Engineer: A phenylalanine on one of the target's helices, met by both framework and CDR2 of our nanobody, marks this site. The target is a PqqD family protein from Bacteroidota: MRLKRKLAISENGFIFDPTTGESFSTNNEGIEIIQLLNQQKSDEEIKKYFIENYDIDETGFERSYLDFVTTLRYFNLIEDEQN

The starting nanobody, numbered sequentially like the target, is: QVKLEESGGGLVQAGGSLRLSCAASGRIFSNSILGWFRQTPGKERELVAAINVRFGFTHYADSVKGRFTISRDNAKSTVYLQMNSLKPEDTAVYYCAADRISRGDYYWGPGTQVTVSS

Predicted complex (target, then binder):
């Protein structure tokens, strides 16, 4: 799983997909997840980063992370396989 | 187990505003993907707005950008759609939906009618 290439990602949480013309907004935590996916970090590395750097409930974060990835996949912002 | 119920629909003049509410019950609200869809007779449902609650991720259909705002109130387990500058083309049945993470299926409410007169 990896972030779709060519997305324009701003520091203020704006995301633009030039291949579809669609735009999206997310908060700072969402931007951090997206940046880590863009760096090709694994799900486990991303979860570890958040658990180590934020005072959060591990089980709640894991569920929220899966929901976020599902959102990204629904809007075609995630590529599942590289051929 | 999840029940969704829309309210706030009605008749409004063009240029007017309405606020739709979607009350959710039976699950952890704050971790769900929620959205508003609309449907006119003879057409498929179209996504109007979506929100991922935890990360504040939002998306709007081009036809409603700048006029509609999706928001939530976790204490009330409610998602709102503020609709401003309404047009006759916005006339539709509006449905609230919640995503079932593991299957990509949606839980749906029964819908609320919005009618915009010129």
């Amino acid at each position: 799983m990896r972030l779709k290439r060519k997305l324009a990602i701003s520091e203020n949480g704006f995301i633009f997909d030039p291949t579809t013309g669609e735009s999206f907004s997310t908060n700072n935590e969402g931007i951090e997840i997206i940046q880590l996916l863009n760096q090709q970090k694994s799900d486990e590395e991303i979860k570890k980063y958040f658990i180590e750097n934020y005072d959060i409930d591990e089980t709640g974060f894991e569920r929220s992370y899966l929901d976020f990835v599902t959102t990204l996949r629904y809007f075609n912002l995630i590529e599942d396989e590289q051929n | 187990q999840v029940k969704l119920e829309e309210s706030g629909g009605g008749l409004v003049q063009a240029g007017g505003s309405l606020r739709l509410s979607c009350a959710a019950s039976g699950r952890i609200f704050s971790n769900s993907i929620l959205g508003w869809f609309r449907q006119t007779p003879g057409k498929e449902r179209e996504l109007v707005a979506a929100i991922n609650v935890r990360f504040g991720f939002t998306h709007y259909a081009d036809s409603v950008k700048g006029r509609f705002t999706i928001s939530r109130d976790n204490a009330k387990s409610t998602v709102y759609l503020q609709m401003n500058s309404l047009k006759p083309e916005d006339t539709a049945v509006y449905y609230c939906a919640a995503d079932r993470i593991s299957r990509g299926d949606y839980y749906w409410g029964p819908g609320t009618q919005v009618t915009v007169s010129s």

How do they meet?

Analyst: That phenylalanine is target F75, touched by binder L47, A50, F57 and H59. CDR2 pairs with a target strand at S25 and reaches the helices, while CDR1 and CDR3 meet the helix carrying F75. Every structure and binding effect here, however believable, is computed rather than measured.

Engineer: What comes of binder F55→S in CDR2 with Y106→F in CDR3?

Analyst: The mutant ranks lower than the parent, meaning the best design so far. F55 lies against target E29, G30, I33, S64 and F68, and Y106 against target Y74. The mutant cannot be placed reliably, and neither replacement can be blamed alone.

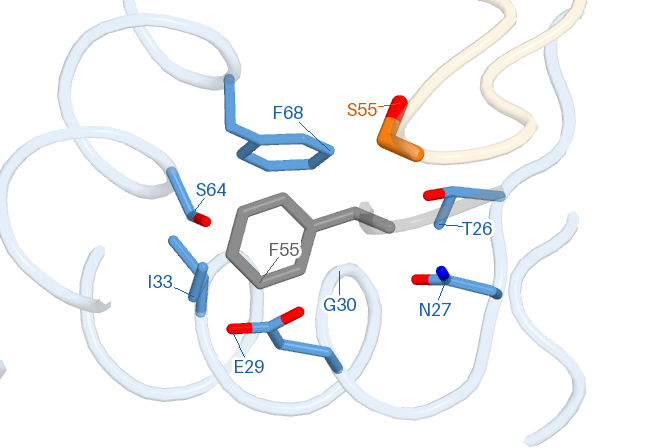
Binder F55→S, with the old side chain gray, the new one orange, and target residues including E29, I33 and F68 blue. Throughout, dashed lines are the polar contacts of just the one model drawn; a bond that most other predictions lack is treated as absent in the text.

Engineer: And binder I33→L, in CDR1?

Analyst: The modelled interface improves, and this becomes the parent. Isoleucine rests on target T71, whereas leucine reaches Y74 and F75. Branching farther from the backbone may suit those aromatic rings.

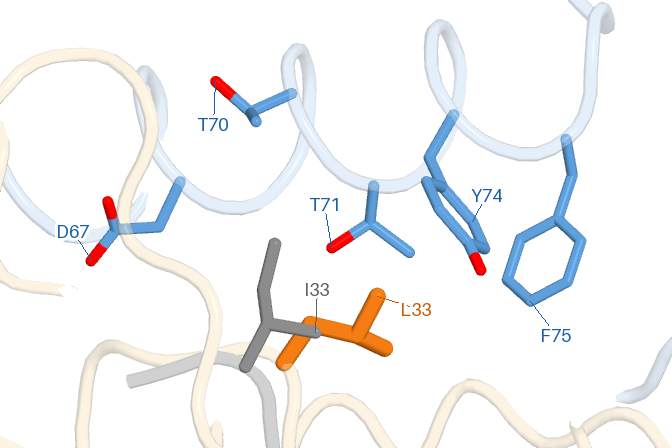
Binder I33→L beside target T71, Y74 and F75.

Engineer: What about G56→D in CDR2?

Analyst: It ranks higher and is kept. Glycine only grazes target S25, T26 and N27, while aspartate settles against N27, perhaps adding a useful polar surface beside that loop.

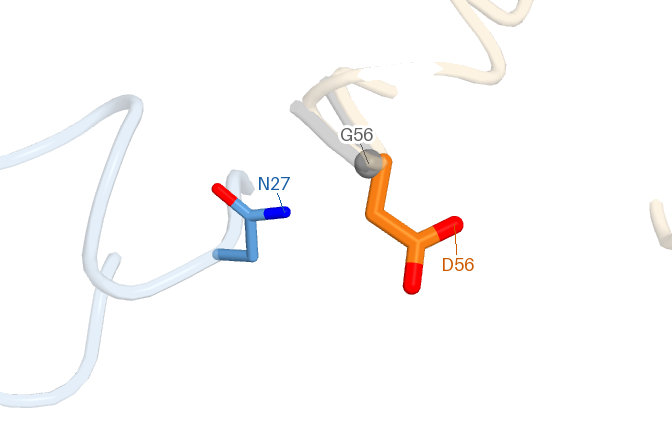
Binder G56→D beside target N27.

Engineer: How does its neighbour fare with F57→H?

Analyst: The modelled interface deteriorates sharply. F57 sits among target F24, T26, F68, T71, L72, F75 and L77, and the mutant has no dependable pose. Histidine keeps a ring but is probably too polar for this largely hydrophobic pocket.

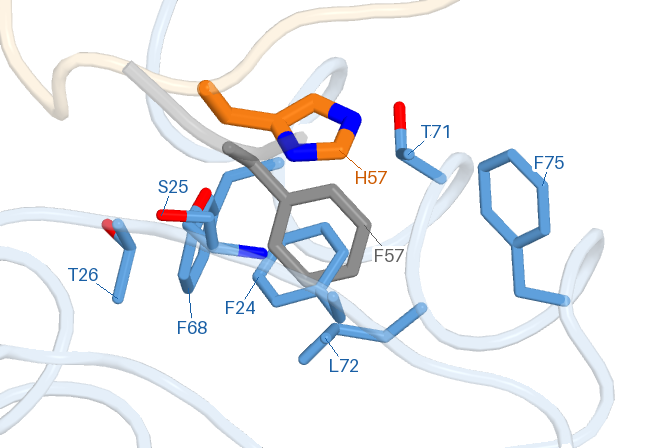
Binder F57→H among target F24, F68, L72 and F75.

Engineer: What does F55→T do by itself?

Analyst: It ranks far lower. The backbone hydrogen bonds with target T26 and N27 survive, as does packing on G30 and F68, but threonine misses target E29, I33 and S64. New contacts from binder R54 and T58 apparently cannot replace the ring's broad surface.

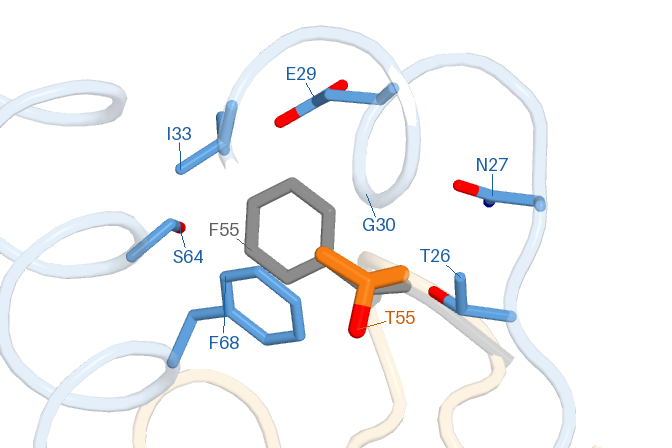
Binder F55→T near target N27, G30, I33 and F68.

Engineer: And R103→H, in CDR3?

Analyst: The ranking is essentially unchanged, so the parent stays. Neither side chain holds a lasting contact with the target. Binder N31 gains a hydrogen bond to target S64, without evident benefit.

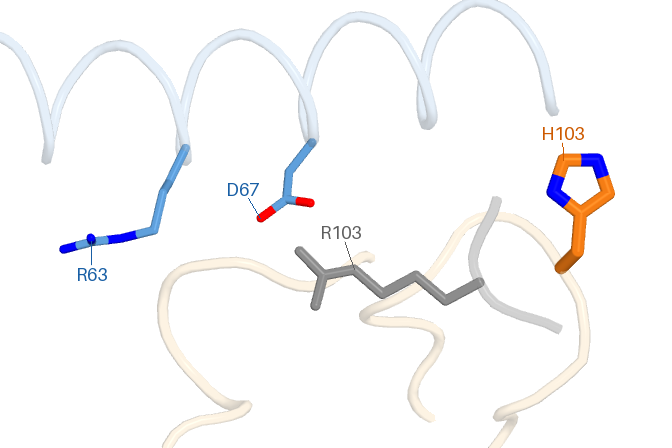
Binder R103→H with target R63 and D67.

Engineer: Back in CDR2, what about F57→L?

Analyst: That mutant ranks far lower. Leucine keeps target T26, F68 and T71 but loses F24, L72, F75 and L77, and binder D56 leaves target N27. Hydrophobicity alone seems insufficient without the bulk and shape to fill the pocket.

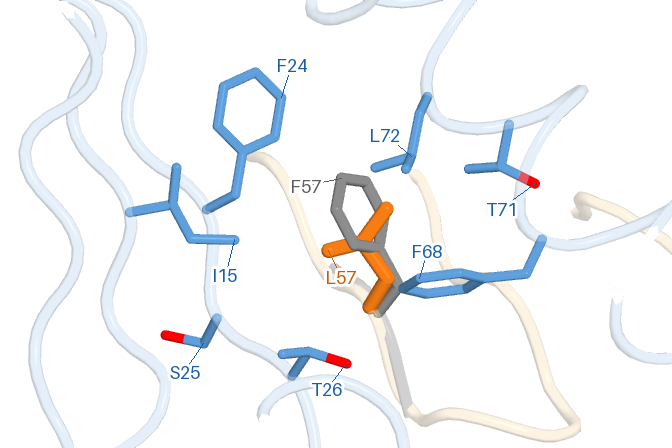
Binder F57→L among target F24, T26, F68 and T71.

Engineer: Suppose T58→I in CDR2 comes with D99→P in CDR3?

Analyst: The modelled interface improves, and both are carried forward. Position 58 keeps its backbone pairing with target S25, and neither residue at 99 makes steady contact. Binder L33 even loses target F75, and D56 loses target N27. The contacts don't explain the gain, and neither replacement can be singled out.

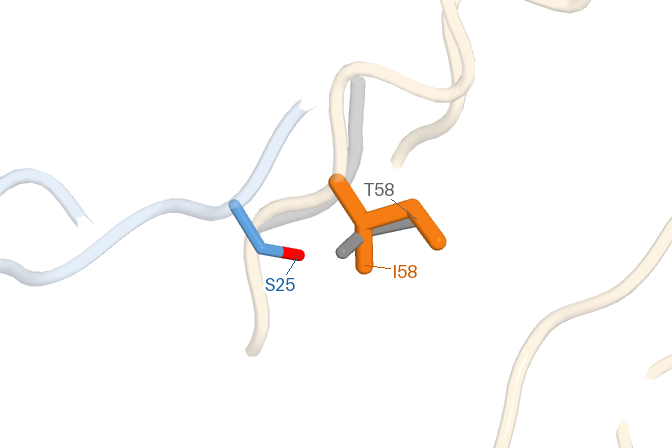
Binder T58→I beside target S25.

Engineer: What happens on reverting CDR1 with L33→I?

Analyst: It ranks lower. The side chain trades target Y74 for T71, and binder Y106 also loses its packing on Y74. This again suggests that leucine's reach toward that ring is useful.

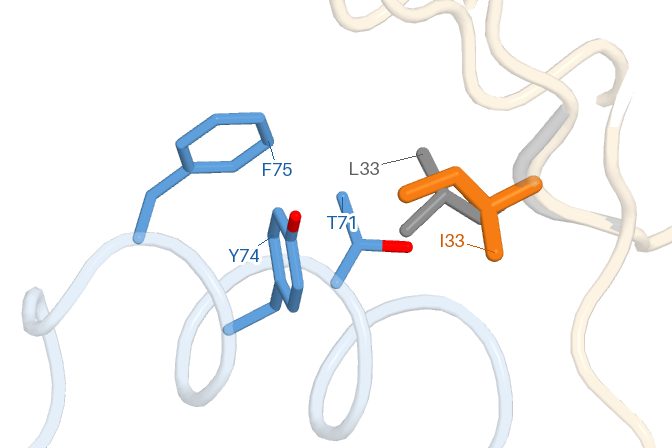
Binder L33→I beside target T71, Y74 and F75.

Engineer: And F57→D in CDR2?

Analyst: The modelled interface deteriorates badly, with no trustworthy pose. Aspartate removes the ring that fills the target's pocket, and burying a charge among those nonpolar side chains would probably be costly.

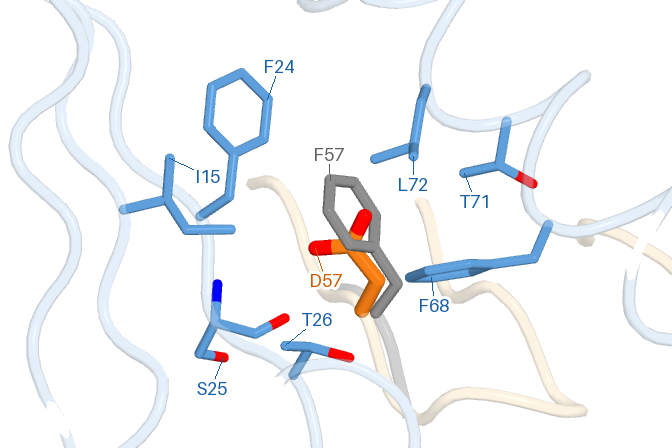
Binder F57→D laid onto the parent's pose, among target F24, F68 and L72.

Engineer: How about L33→D in CDR1 together with F55→I in CDR2?

Analyst: The pair ranks far lower. In the parent, L33 touches target Y74 and F55 covers the patch around target I33 and F68, but the mutant's placement is uncertain. The added charge, the lost ring or both could be responsible.

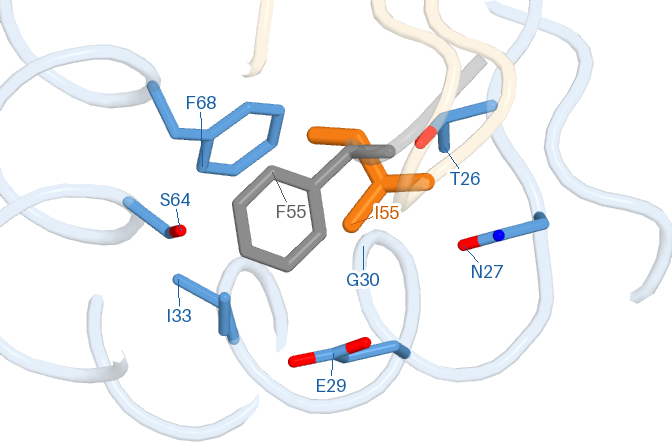
Binder F55→I near target E29, I33, S64 and F68.

Engineer: What follows from N31→I in CDR1?

Analyst: This mutant ranks higher and becomes the parent. Asparagine only brushes target D67, and isoleucine has no stable contact, so the effect looks indirect. Binder N52 gains a hydrogen bond to target D67, and binder R54 one to target S64. These may outweigh the loss of R54's salt bridge to target E29, L47's contact with target F75 and F55's with target G30.

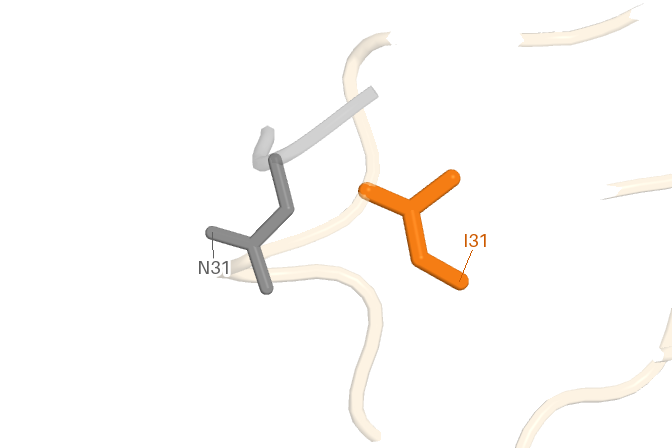
Binder N31→I, with the old binder laid onto the new pose and no target residue close enough to draw.

Engineer: And A50→I in CDR2?

Analyst: It ranks far lower. Both side chains touch target F75, so the contacts offer no explanation. Possibly the larger, branched residue fits poorly so close to the ring.

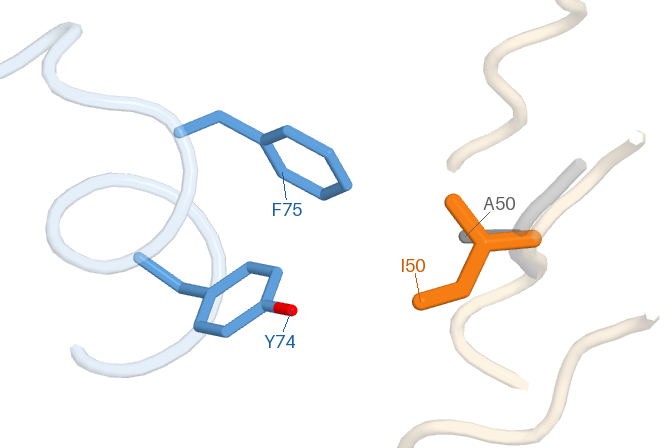
Binder A50→I beside target Y74 and F75.

Engineer: In the same loop, what does R54→T do?

Analyst: The modelled interface deteriorates markedly. Threonine retains the backbone hydrogen bond to target N27 but loses arginine's bond and packing with S64, while binder N52 releases target D67. Added packing by binder S32, L47 and F55 does not compensate, suggesting that arginine's reach matters.

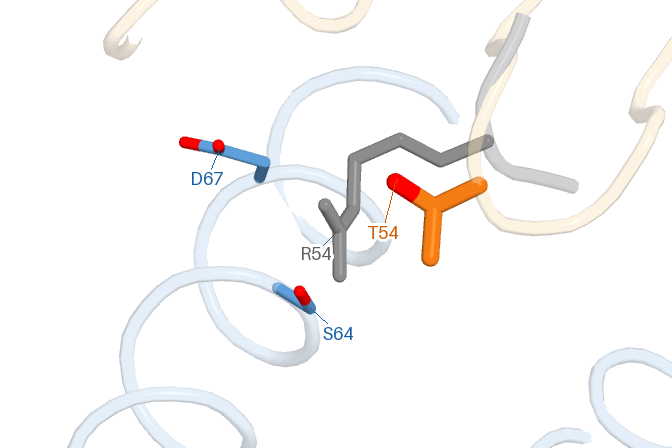
Binder R54→T near target S64 and D67.

Engineer: And R54→S?

Analyst: It too ranks far lower. Serine merely skims target S64, D67 and F68, with no bond to N27 or S64, and binder N52 again loses D67. Binder L47 and F55 regain some packing, but a short polar residue seems a poor substitute here.

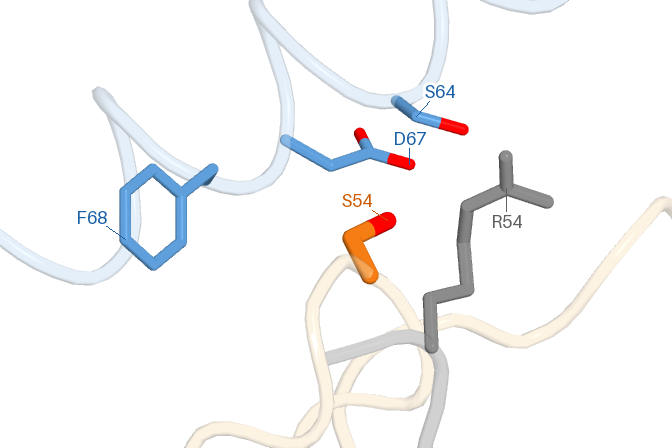
Binder R54→S near target S64, D67 and F68.

Engineer: What about L33→I in CDR1 combined with F57→E in CDR2?

Analyst: The modelled interface deteriorates greatly, and no reliable pose emerges. The reversion is already unfavorable alone, and glutamate would bring charge to the target's hydrophobic pocket. Both may contribute, in unknown shares.

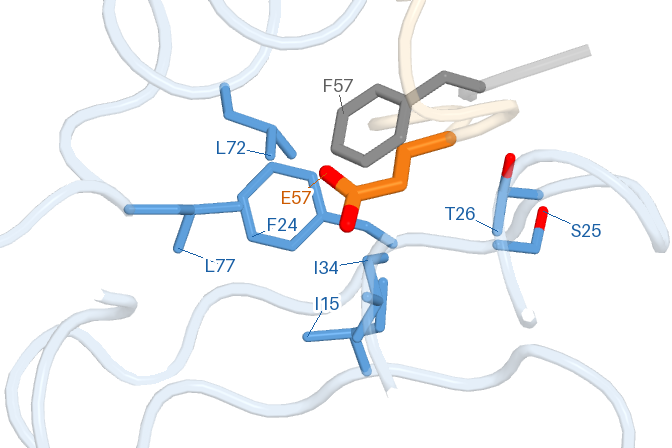
Binder F57→E laid onto the parent's pose, among target F24, L72 and L77.

Engineer: How does Y106→K fare in CDR3?

Analyst: It ranks about level, and the parent is retained. Lysine still lies against target Y74 but lacks tyrosine's hydrogen bond to it, so that bond appears dispensable.

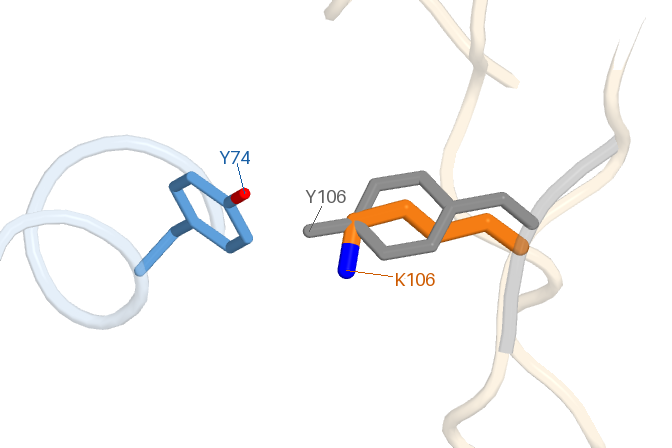
Binder Y106→K beside target Y74.

Engineer: And N52→L in CDR2?

Analyst: The mutant ranks far lower. Asparagine hydrogen-bonds to target D67 and T71. Leucine touches both, plus F68, but its side chain cannot form those bonds, which likely explains the drop. Binder L33 and A50 also lose target Y74 and F75, respectively.

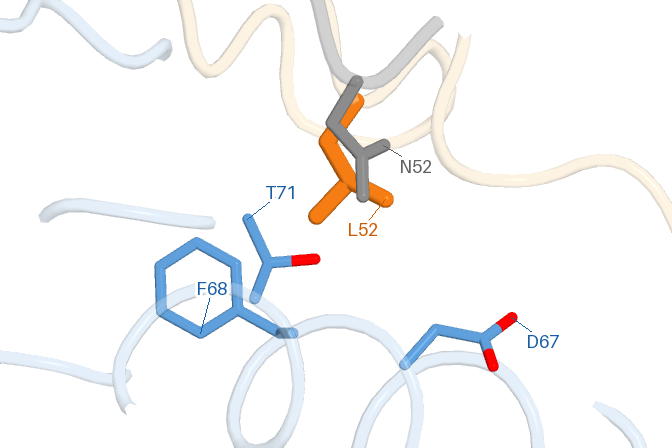
Binder N52→L near target D67, F68 and T71.

Engineer: What does L33→F do in CDR1?

Analyst: The modelled interface deteriorates steeply. Phenylalanine adds target T71 and F75 to leucine's Y74 contact, and binder L47 and R54 recover target F75 and E29. Yet the hydrogen bonds from N52 to target D67 and from R54 to target S64 disappear. The larger ring may shift the binder away from those partners.

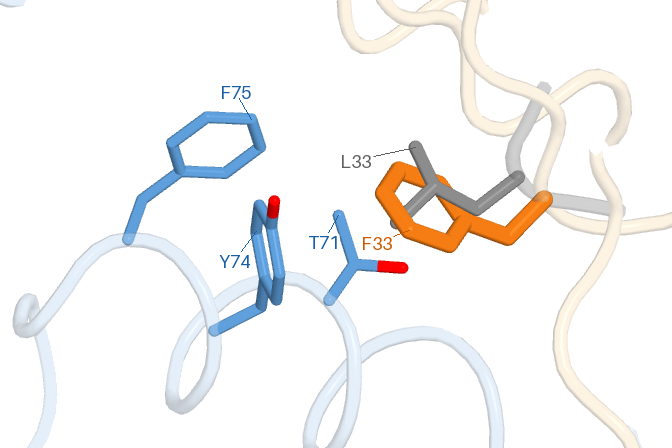
Binder L33→F beside target T71, Y74 and F75.

Engineer: Which design comes out best overall?

Analyst: The one carrying N31→I, I33→L, G56→D, T58→I and D99→P. It ranks far higher than the start, with a confidently predicted interface: QVKLEESGGGLVQAGGSLRLSCAASGRIFSISLLGWFRQTPGKERELVAAINVRFDFIHYADSVKGRFTISRDNAKSTVYLQMNSLKPEDTAVYYCAAPRISRGDYYWGPGTQVTVSS

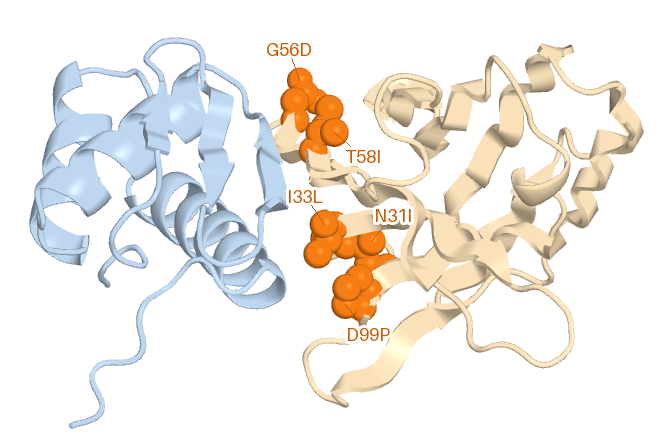
The whole final complex, with the target pale blue, the binder pale orange and side chains that differ from the start as orange spheres.

Engineer: So what does this target want from a binder?

Analyst: The predictions favor an interface carried by CDR2. Binder F57 fills the pocket lined by target F24, F68, L72 and F75, and binder F55 covers the patch around target I33. Beside those rings, they favor asparagine at 52 bonding to target D67 and T71, a long arginine at 54 reaching target S64, and a small alanine at 50. Backbone bonds to target S25 and N27 persist in the best design. In CDR1, leucine at 33 suits target Y74, while CDR3 positions 103 and 106 tolerate the replacements tried.

They disfavor smaller, polar or charged residues in place of the two phenylalanines, short ones at 54, a nonpolar one at 52, and extra bulk at 33 or 50. More packing is no assurance of better predicted binding, especially when hydrogen bonds are lost with it.